Mutating a minibinder against a retrotransposon gag domain-containing protein

The surface covered by this binder was a mostly helical face of a retrotransposon gag domain-containing protein from the NPAAA clade. It included tryptophans, a short loop bearing leucine and phenylalanines, some charged side chains, and a stretch near the end of the sequence, which may represent just one domain of the protein. All structures and binding outcomes here came from a prediction model, and none was measured.

Target sequence: MKLDVPRFDGADLDDWLFRIEAYFDYYGTPPDTRLQIVSFHLEGRAGAWFQWAKRNDLFFNWPSFITAVKHRFDPNVYEDYEGNLSKLT

Starting binder, 84 residues: MSQEELLQLYLDAEDFVVFMRLYLEANVATPRMIRRFERMYRYFRRRRRELEHHKDDQSRRILERIDEELDEARKLIREAKEQQ

Backbone model:
């Protein structure tokens, strides 16, 4: 049976990271092809973010994508920034 | 409208700084990428100026955070150029 590539829209980052790594492990996907595959399965806020970063040539390998997507969409990091902005507003 | 625009610009500016740090830490910033960072920096400064008209306290605080990110971005670009 063929597994579907997990889709990501900016919600539930930790769940998506687990599933996308499991997908790539199951198929033995080389790291240098993972961004191409993921590019078709990002939607909503994640899709807009990815297009912006790709348009500017900002991804240079799979680990850089993982660090960047965690920074943008990790609720714990994001909640810290929004909390600080909330205090100031 | 305007408050969401300000927050979005802040988050994009912060992402820009994160990417520049990743490039410098990995030592993969080429002269072409440094020129791209400079173009992106000019874009963010233009967008920042377009939002200057926001006068309420909440907007001013977000604008201050944007200014901090853009100051950091400038320092990182300077650092990248010095390493060339």
């Amino acid at each position: 049976m063929k597994l579907d590539v997990p889709r990501f829209d900016g919600a539930d980052l930790d769940d998506w990271l687990f599933r996308i790594e499991a997908y790539f492990d199951y198929y033995g996907t080389p790291p240098d092809t993972r961004l191409q595959i993921v590019s078709f399965h990002l939607e909503g806020r994640a899709g807009a973010w990815f297009q912006w970063a790709k348009r500017n040539d900002l991804f240079f390998n799979w680990p850089s994508f993982i660090t960047a997507v965690k920074h943008r969409f990790d609720p714990n990091v994001y909640e810290d920034y929004e909390g600080n902005l909330s205090k100031l507003t | 409208m305007s408050q969401e625009e300000l927050l979005q610009l802040y988050l994009d500016a912060e992402d820009f700084v994160v990417f520049m740090r990743l490039y410098l830490e990995a030592n993969v910033a080429t002269p072409r990428m440094i020129r791209r960072f400079e173009r992106m920096y000019r874009y963010f400064r233009r967008r920042r100026r377009e939002l200057e008209h926001h006068k309420d306290d909440q907007s001013r605080r977000i604008l201050e955070r944007i200014d901090e990110e853009l100051d950091e971005a400038r320092k990182l670009i300077r650092e990248a150029k010095e390493q060339q």

The binder's first helix made most of the starting contacts, its second helix met the target's Trp52, Asn56, Asp57 and Leu58, and its third touched the target's Leu85. Each variant was made from the best design so far and compared with it.

The first variant combined D15E and Y23L, both in the first helix, and if I had to sum up the predicted result, it'd be much worse. The binder's Asp15 had hydrogen-bonded to the target's Trp49, rested against Trp52 and formed a salt bridge with Arg72. The binder's Tyr23 had lain against the target's Leu58 and Phe60 while hydrogen-bonding to the backbone of Asp57 and Leu58. The variant could not be placed reliably. Glutamate holds its charge farther out and leucine has no hydroxyl, so either could have been responsible.

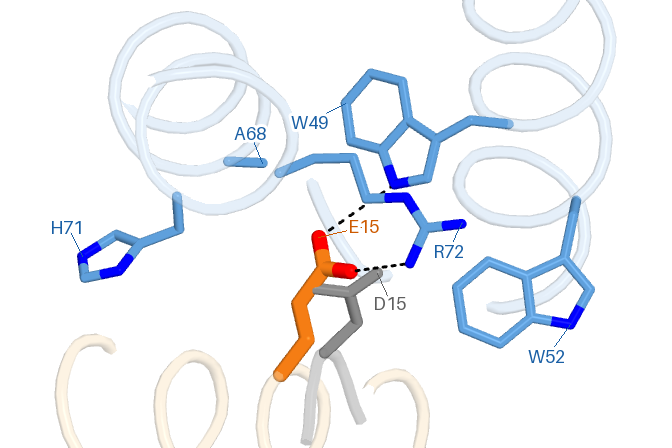
D15E beside the target's Trp49, Trp52 and Arg72, with the old side chain gray, the new one orange and target residues blue. The close-ups each come from a single predicted structure, whose polar contacts are dashed; the text counts only contacts that most of the models share.

E14Y, applied to the same helix, yielded a far looser predicted binder. Glu14 had rested against the target's His71, which the tyrosine only grazed. Next door, the binder's Asp15 lost its hydrogen bond to the target's Trp49, and the binder's Asp12 lost its salt bridge to Arg72. I suspect the bulky ring disturbed how the helix sat.

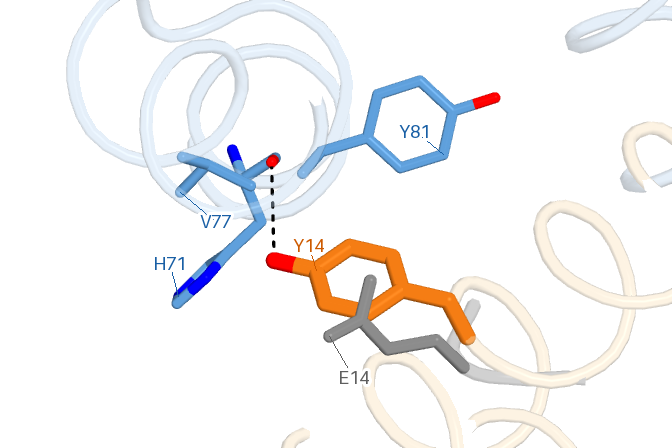
E14Y with the target's His71, Val77 and Tyr81.

With the starting design still the baseline, L11V sharply lowered predicted affinity. The binder's Leu11 had only brushed the target's Arg72, yet with valine the model found no dependable placement. So faint a contact does not explain the loss. Valine is shorter and branches close to the backbone, which suits helices poorly, and either feature may have mattered.

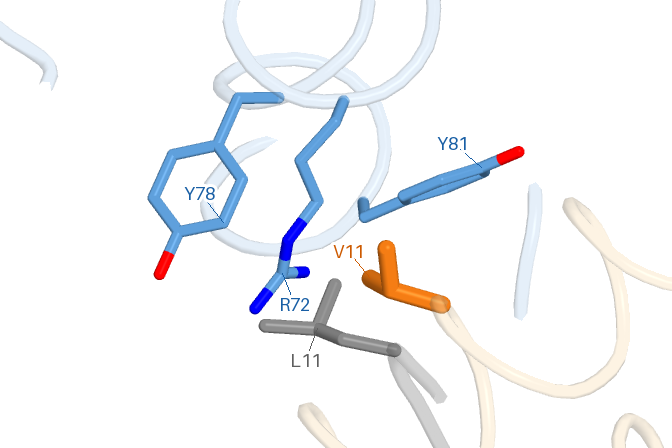
L11V with the target's Arg72, Tyr78 and Tyr81.

My summary of Y23Q would be far worse, as predicted. Once more the binding arrangement became uncertain, this time with position 23 changed alone. Glutamine can donate hydrogen bonds, but it has no broad ring to lay against the target's Leu58 and Phe60, which suggested that the tyrosine's nonpolar surface mattered.

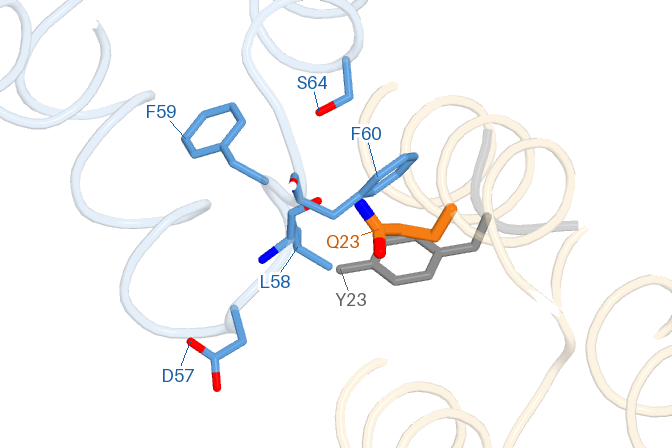
Y23Q, laid onto the earlier design's pose, with the target's Asp57, Leu58 and Phe60.

D15M and F19M together gave a looser binder in the model. Met15 touched the target's Trp49, Trp52 and neighboring residues, but without the aspartate's hydrogen bond or salt bridge. The binder's Phe19 had nestled among the target's Trp52, Ala53, Leu58, Phe59 and Ala68, whereas Met19 let go of Trp52 and Ala53 and reached Ser64. The binder also shifted, picking up polar contacts with the target's Arg45 and Arg72. Flexible methionines apparently could not stand in for a charged anchor and a rigid ring, though I could not divide the blame.

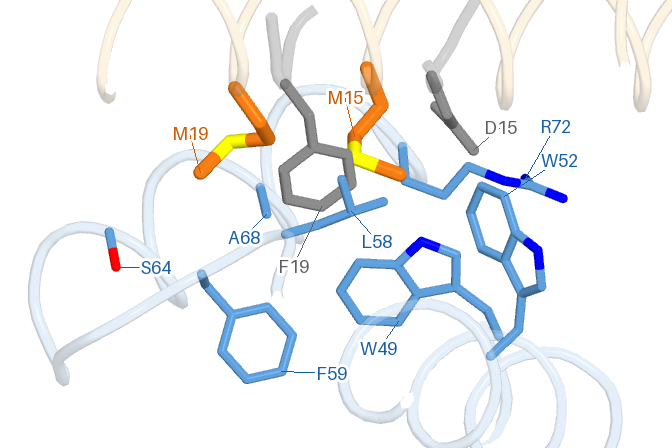
F19M and D15M with the target's Trp49, Trp52, Leu58, Phe59 and Arg72.

Against the starting design, Q8E plus L11K raised predicted affinity. Both first-helix positions had made only glancing contact with the target's Arg72. Now Glu8 formed a salt bridge with it, and Lys11 lay along Arg72 and Tyr78, despite coming near the like charge of the target's Arg45. An acid suits that arginine, and lysine's long hydrocarbon stem plausibly offered reach that valine had lacked. Neither mutation was tested alone, and both were carried forward in the new best design so far.

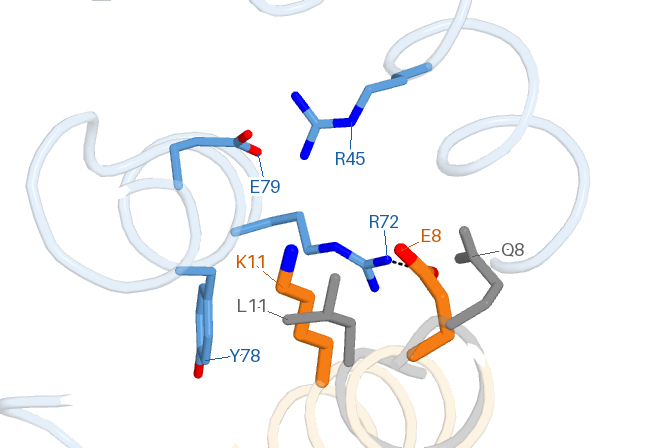
L11K and Q8E with the target's Arg45, Arg72 and Tyr78.

In a word, the prediction for E8R with L22I was worse. Arg8 gave up the salt bridge to the target's Arg72 and found no lasting partner, and the binder's Asp12 lost its own bridge to that arginine. Farther along the helix, Ile22 kept the leucine's contacts with the target's Phe60 and Thr67 but traded Ser64 for Ala68. Charge reversal beside an arginine seemed the likelier problem, although the altered branching at position 22 may have contributed.

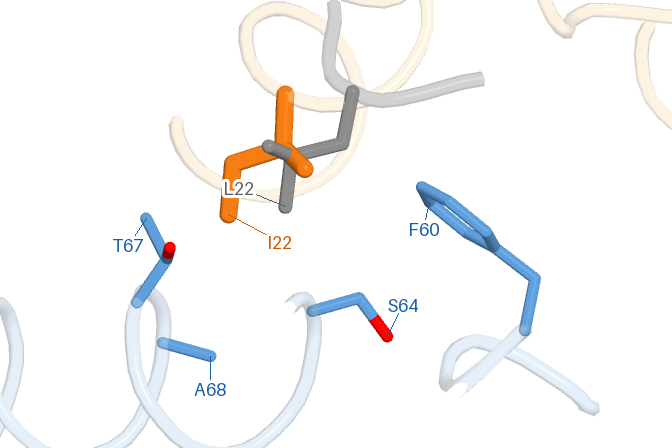
L22I with the target's Phe60, Ser64, Thr67 and Ala68.

L22Y produced a much looser predicted binder. Leucine had fitted against the target's Phe60, Ser64 and Thr67, while the tyrosine variant had no trustworthy position on the target. My reading was that this space accommodated a medium aliphatic side chain but not a long ring with a polar tip.

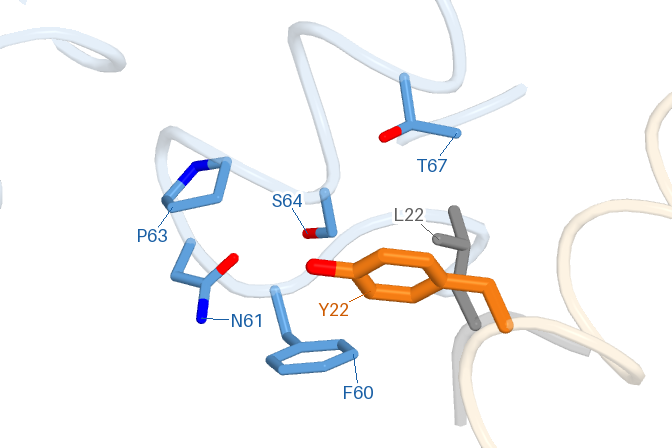
L22Y with the target's Phe60, Ser64 and Thr67.

Relative to the best design so far, Q3D left predicted affinity about at baseline. Near the start of the first helix, neither glutamine nor aspartate held a consistent target contact in this comparison, so the added charge presumably had little to act on. Gln3 stayed.

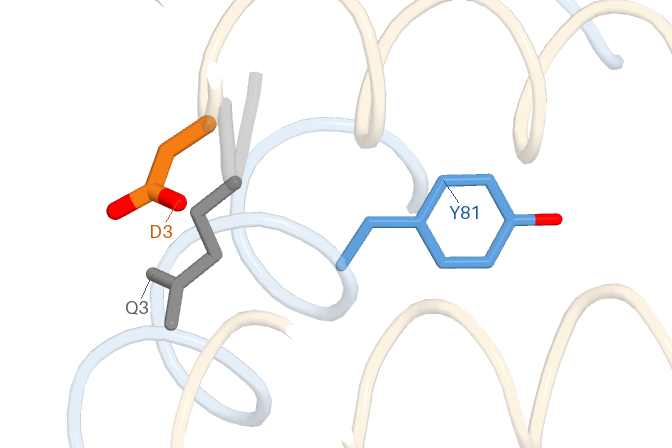
Q3D with the target's Tyr81.

If I had to give E14S one word, it'd be better, by prediction. Where glutamate had simply leaned on the target's His71, serine hydrogen-bonded to it. The binder's Arg65 also gained contact with the target's Tyr81, although the binder's Phe19 lost touch with Trp52. Taken with the tyrosine result, this suggested a tight spot suited to a small polar side chain. Ser14 joined the best design so far.

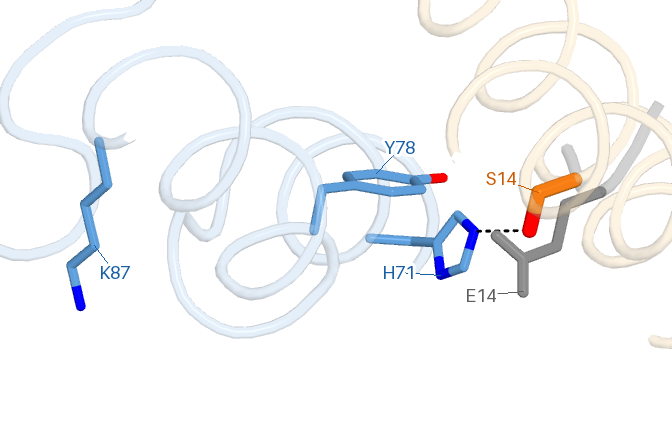
E14S with the target's His71 and Tyr78.

R61E and R65K, applied to the third helix, yielded a binder predicted to be roughly equivalent. Arg61 had had no regular partner and Glu61 reached the target's Tyr81, while Lys65 kept only a trace of the arginine's contact with that ring. The changes may have offset each other, or this edge may have counted for little. Neither was kept.

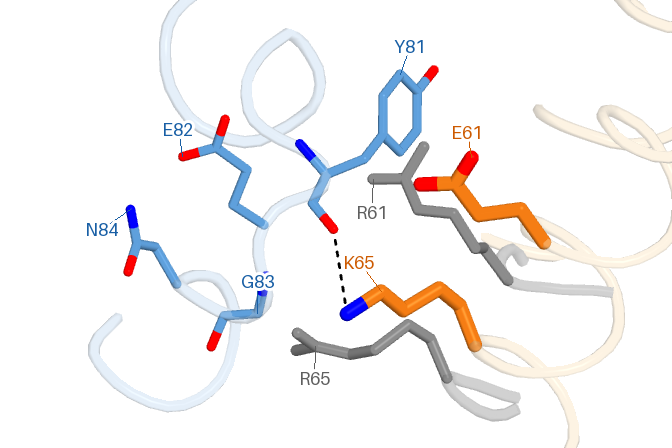
R65K and R61E with the target's Tyr81, Glu82 and Asn84.

Q3L with R61I held computed affinity near that of the best design so far. By now the binder's Gln3 touched the target's Leu85, and leucine extended that contact to Leu88. Ile61 just skimmed the target's Tyr81, and the binder's Gln58 met Asn84. Extra nonpolar contact at this end seemed to buy little, and the pair was dropped.

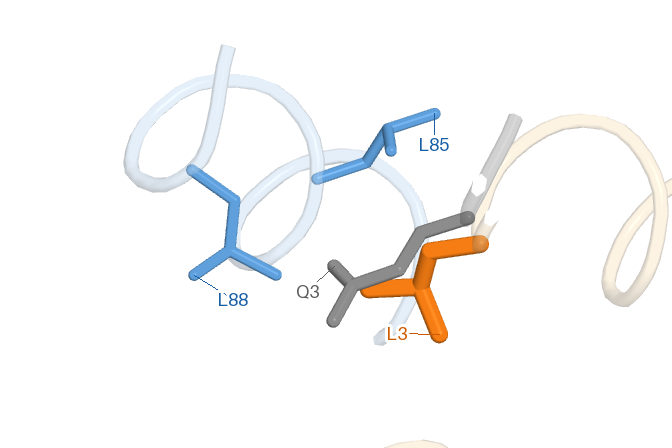
Q3L with the target's Leu85 and Leu88.

I'd sum up Y23W as neutral in the prediction. Like tyrosine, tryptophan covered the target's Leu58 and Phe60, and it hydrogen-bonded to the backbone of Leu58 where tyrosine in this comparison used Asp57. The binder's Phe19 also regained the target's Trp52. Set beside the leucine and glutamine variants, this pointed to a need for a large aromatic able to donate a hydrogen bond. Tyr23 was retained.

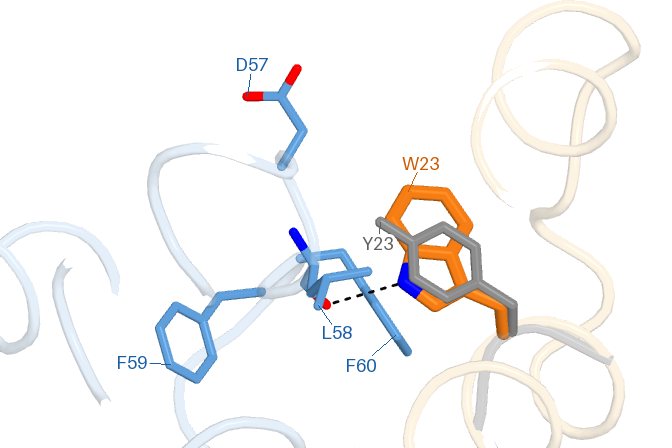
Y23W with the target's Asp57, Leu58 and Phe60.

A26P together with M40S made for a far looser modelled binder. Ala26, in the first helix, had touched the target's Phe60, and Met40, in the second, had lain across Trp52, Asn56 and Leu58. Neither replacement maintained any contact, and the binder's Phe19 slid from the target's Ala53, Phe59 and Ala68 toward Asp57 and Phe60. Proline can distort a helix and serine cannot fill a methionine's space, so both were plausible causes.

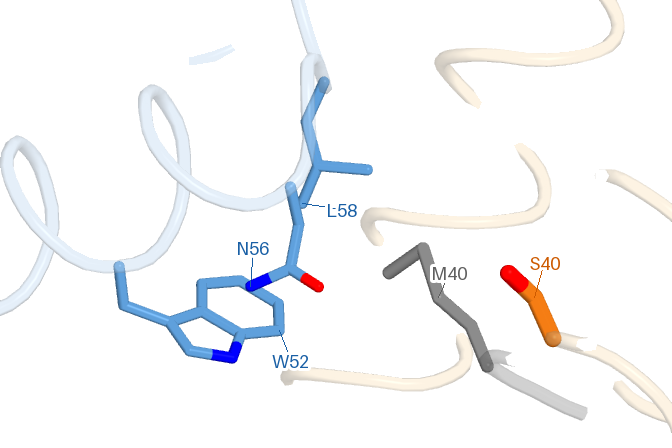
M40S with the target's Trp52, Asn56 and Leu58.

Compared with the best design so far, R36Y greatly lowered predicted affinity. From the second helix, Arg36 had rested on the target's Asn56 and formed a salt bridge with Asp57. Tyrosine hydrogen-bonded to the Asn56 backbone but could not pair charges, and the binder's Phe19 again left the target's Ala53, Phe59 and Ala68. I inferred that the arginine helped keep that ring seated.

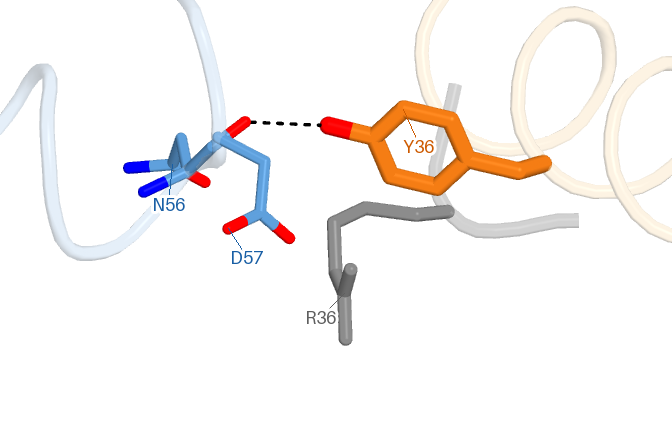
R36Y with the target's Asn56 and Asp57.

The predicted verdict on E8V with M33A was much worse. The binder's Glu8, by then bridging to both Arg45 and Arg72 of the target, became a valine that hardly reached Arg72. In the second helix, alanine lost the contact Met33 had made with the target's Asp57, and the binder's Phe19 also slipped off Ala53 and Phe59. This agreed with the E8R variant in favoring an acid at position 8, but both came with a second mutation.

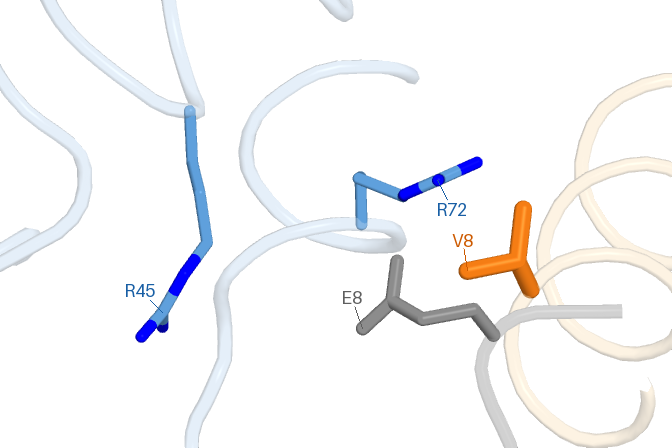
E8V with the target's Arg45 and Arg72.

Y10F, applied to the first helix, yielded essentially the same predicted binding. Both rings sat against the target's Tyr78 and Tyr81, so the hydroxyl appeared dispensable. The best design so far kept Tyr10.

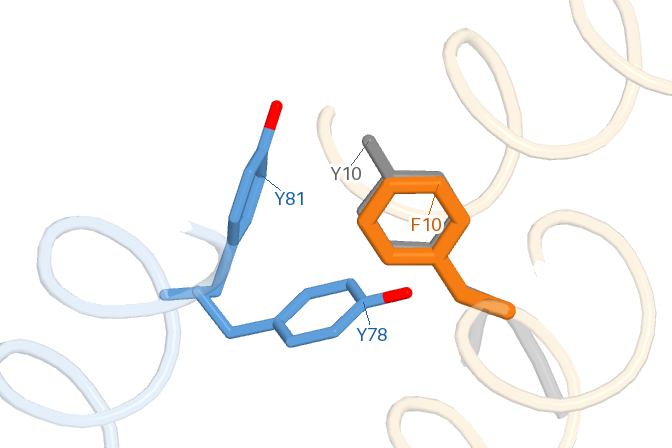
Y10F with the target's Tyr78 and Tyr81.

With the best design so far as the baseline, D12T raised predicted affinity. The binder's Asp12 had formed a salt bridge with the target's Arg72, whereas threonine settled against Trp52, and the binder's Phe19 recovered its contact with that tryptophan. Since the binder's Glu8 and Asp15 already paired with Arg72, another acid may have been worth less than a small, partly nonpolar neighbor for the ring. Thr12 was kept.

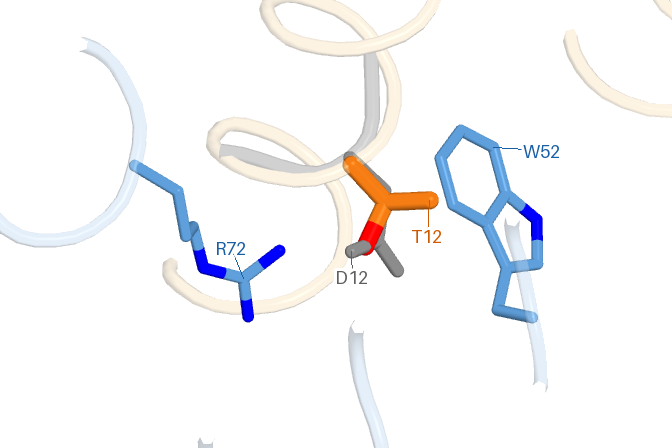
D12T with the target's Trp52 and Arg72.

The overall best design carried Q8E, L11K, D12T and E14S. It was predicted to bind far better than the start, and its interface was modelled with confidence.

Final binder: MSQEELLELYKTASDFVVFMRLYLEANVATPRMIRRFERMYRYFRRRRRELEHHKDDQSRRILERIDEELDEARKLIREAKEQQ

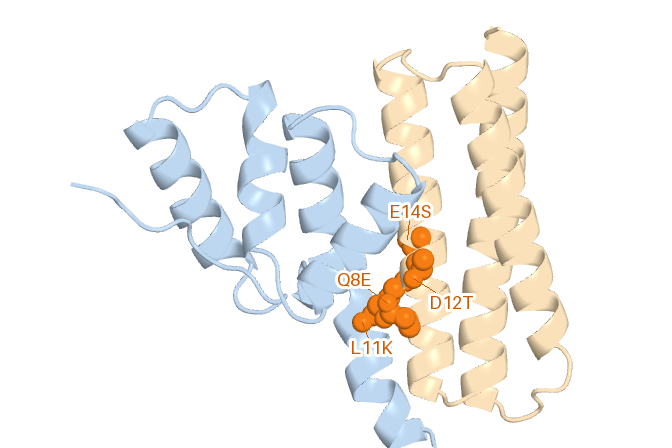
The whole final complex, with the target pale blue, the binder pale orange and side chains that differ from the start as orange spheres.

What the predictions favored on this target was a nonpolar core flanked by well-placed charges. The core was the binder's Phe19 among the target's Trp52, Ala53, Leu58, Phe59 and Ala68, supported by Leu22, a large hydrogen-bonding aromatic at position 23, and Ala26 and Met40. On the flanks, they favored binder acids at 8 and 15 facing the target's Arg72, and the binder's Arg36 facing Asp57. The evidence for positions 8, 15, 19, 26 and 40 came only from paired mutations.

Elsewhere on the binder, the predictions favored a small hydroxyl at 14 for the target's His71, threonine at 12 against Trp52, and a long side chain at 11, where the final lysine also formed a salt bridge with the target's Glu82. Either ring tried at 10 served, and the changes at 3, 61 and 65 made little difference. They argued against tyrosine at 14, 22 or 36, valine at 11 and losing the ring at 23, and, less directly, against removing the acid at 8, placing proline at 26 or shrinking the second helix's methionines.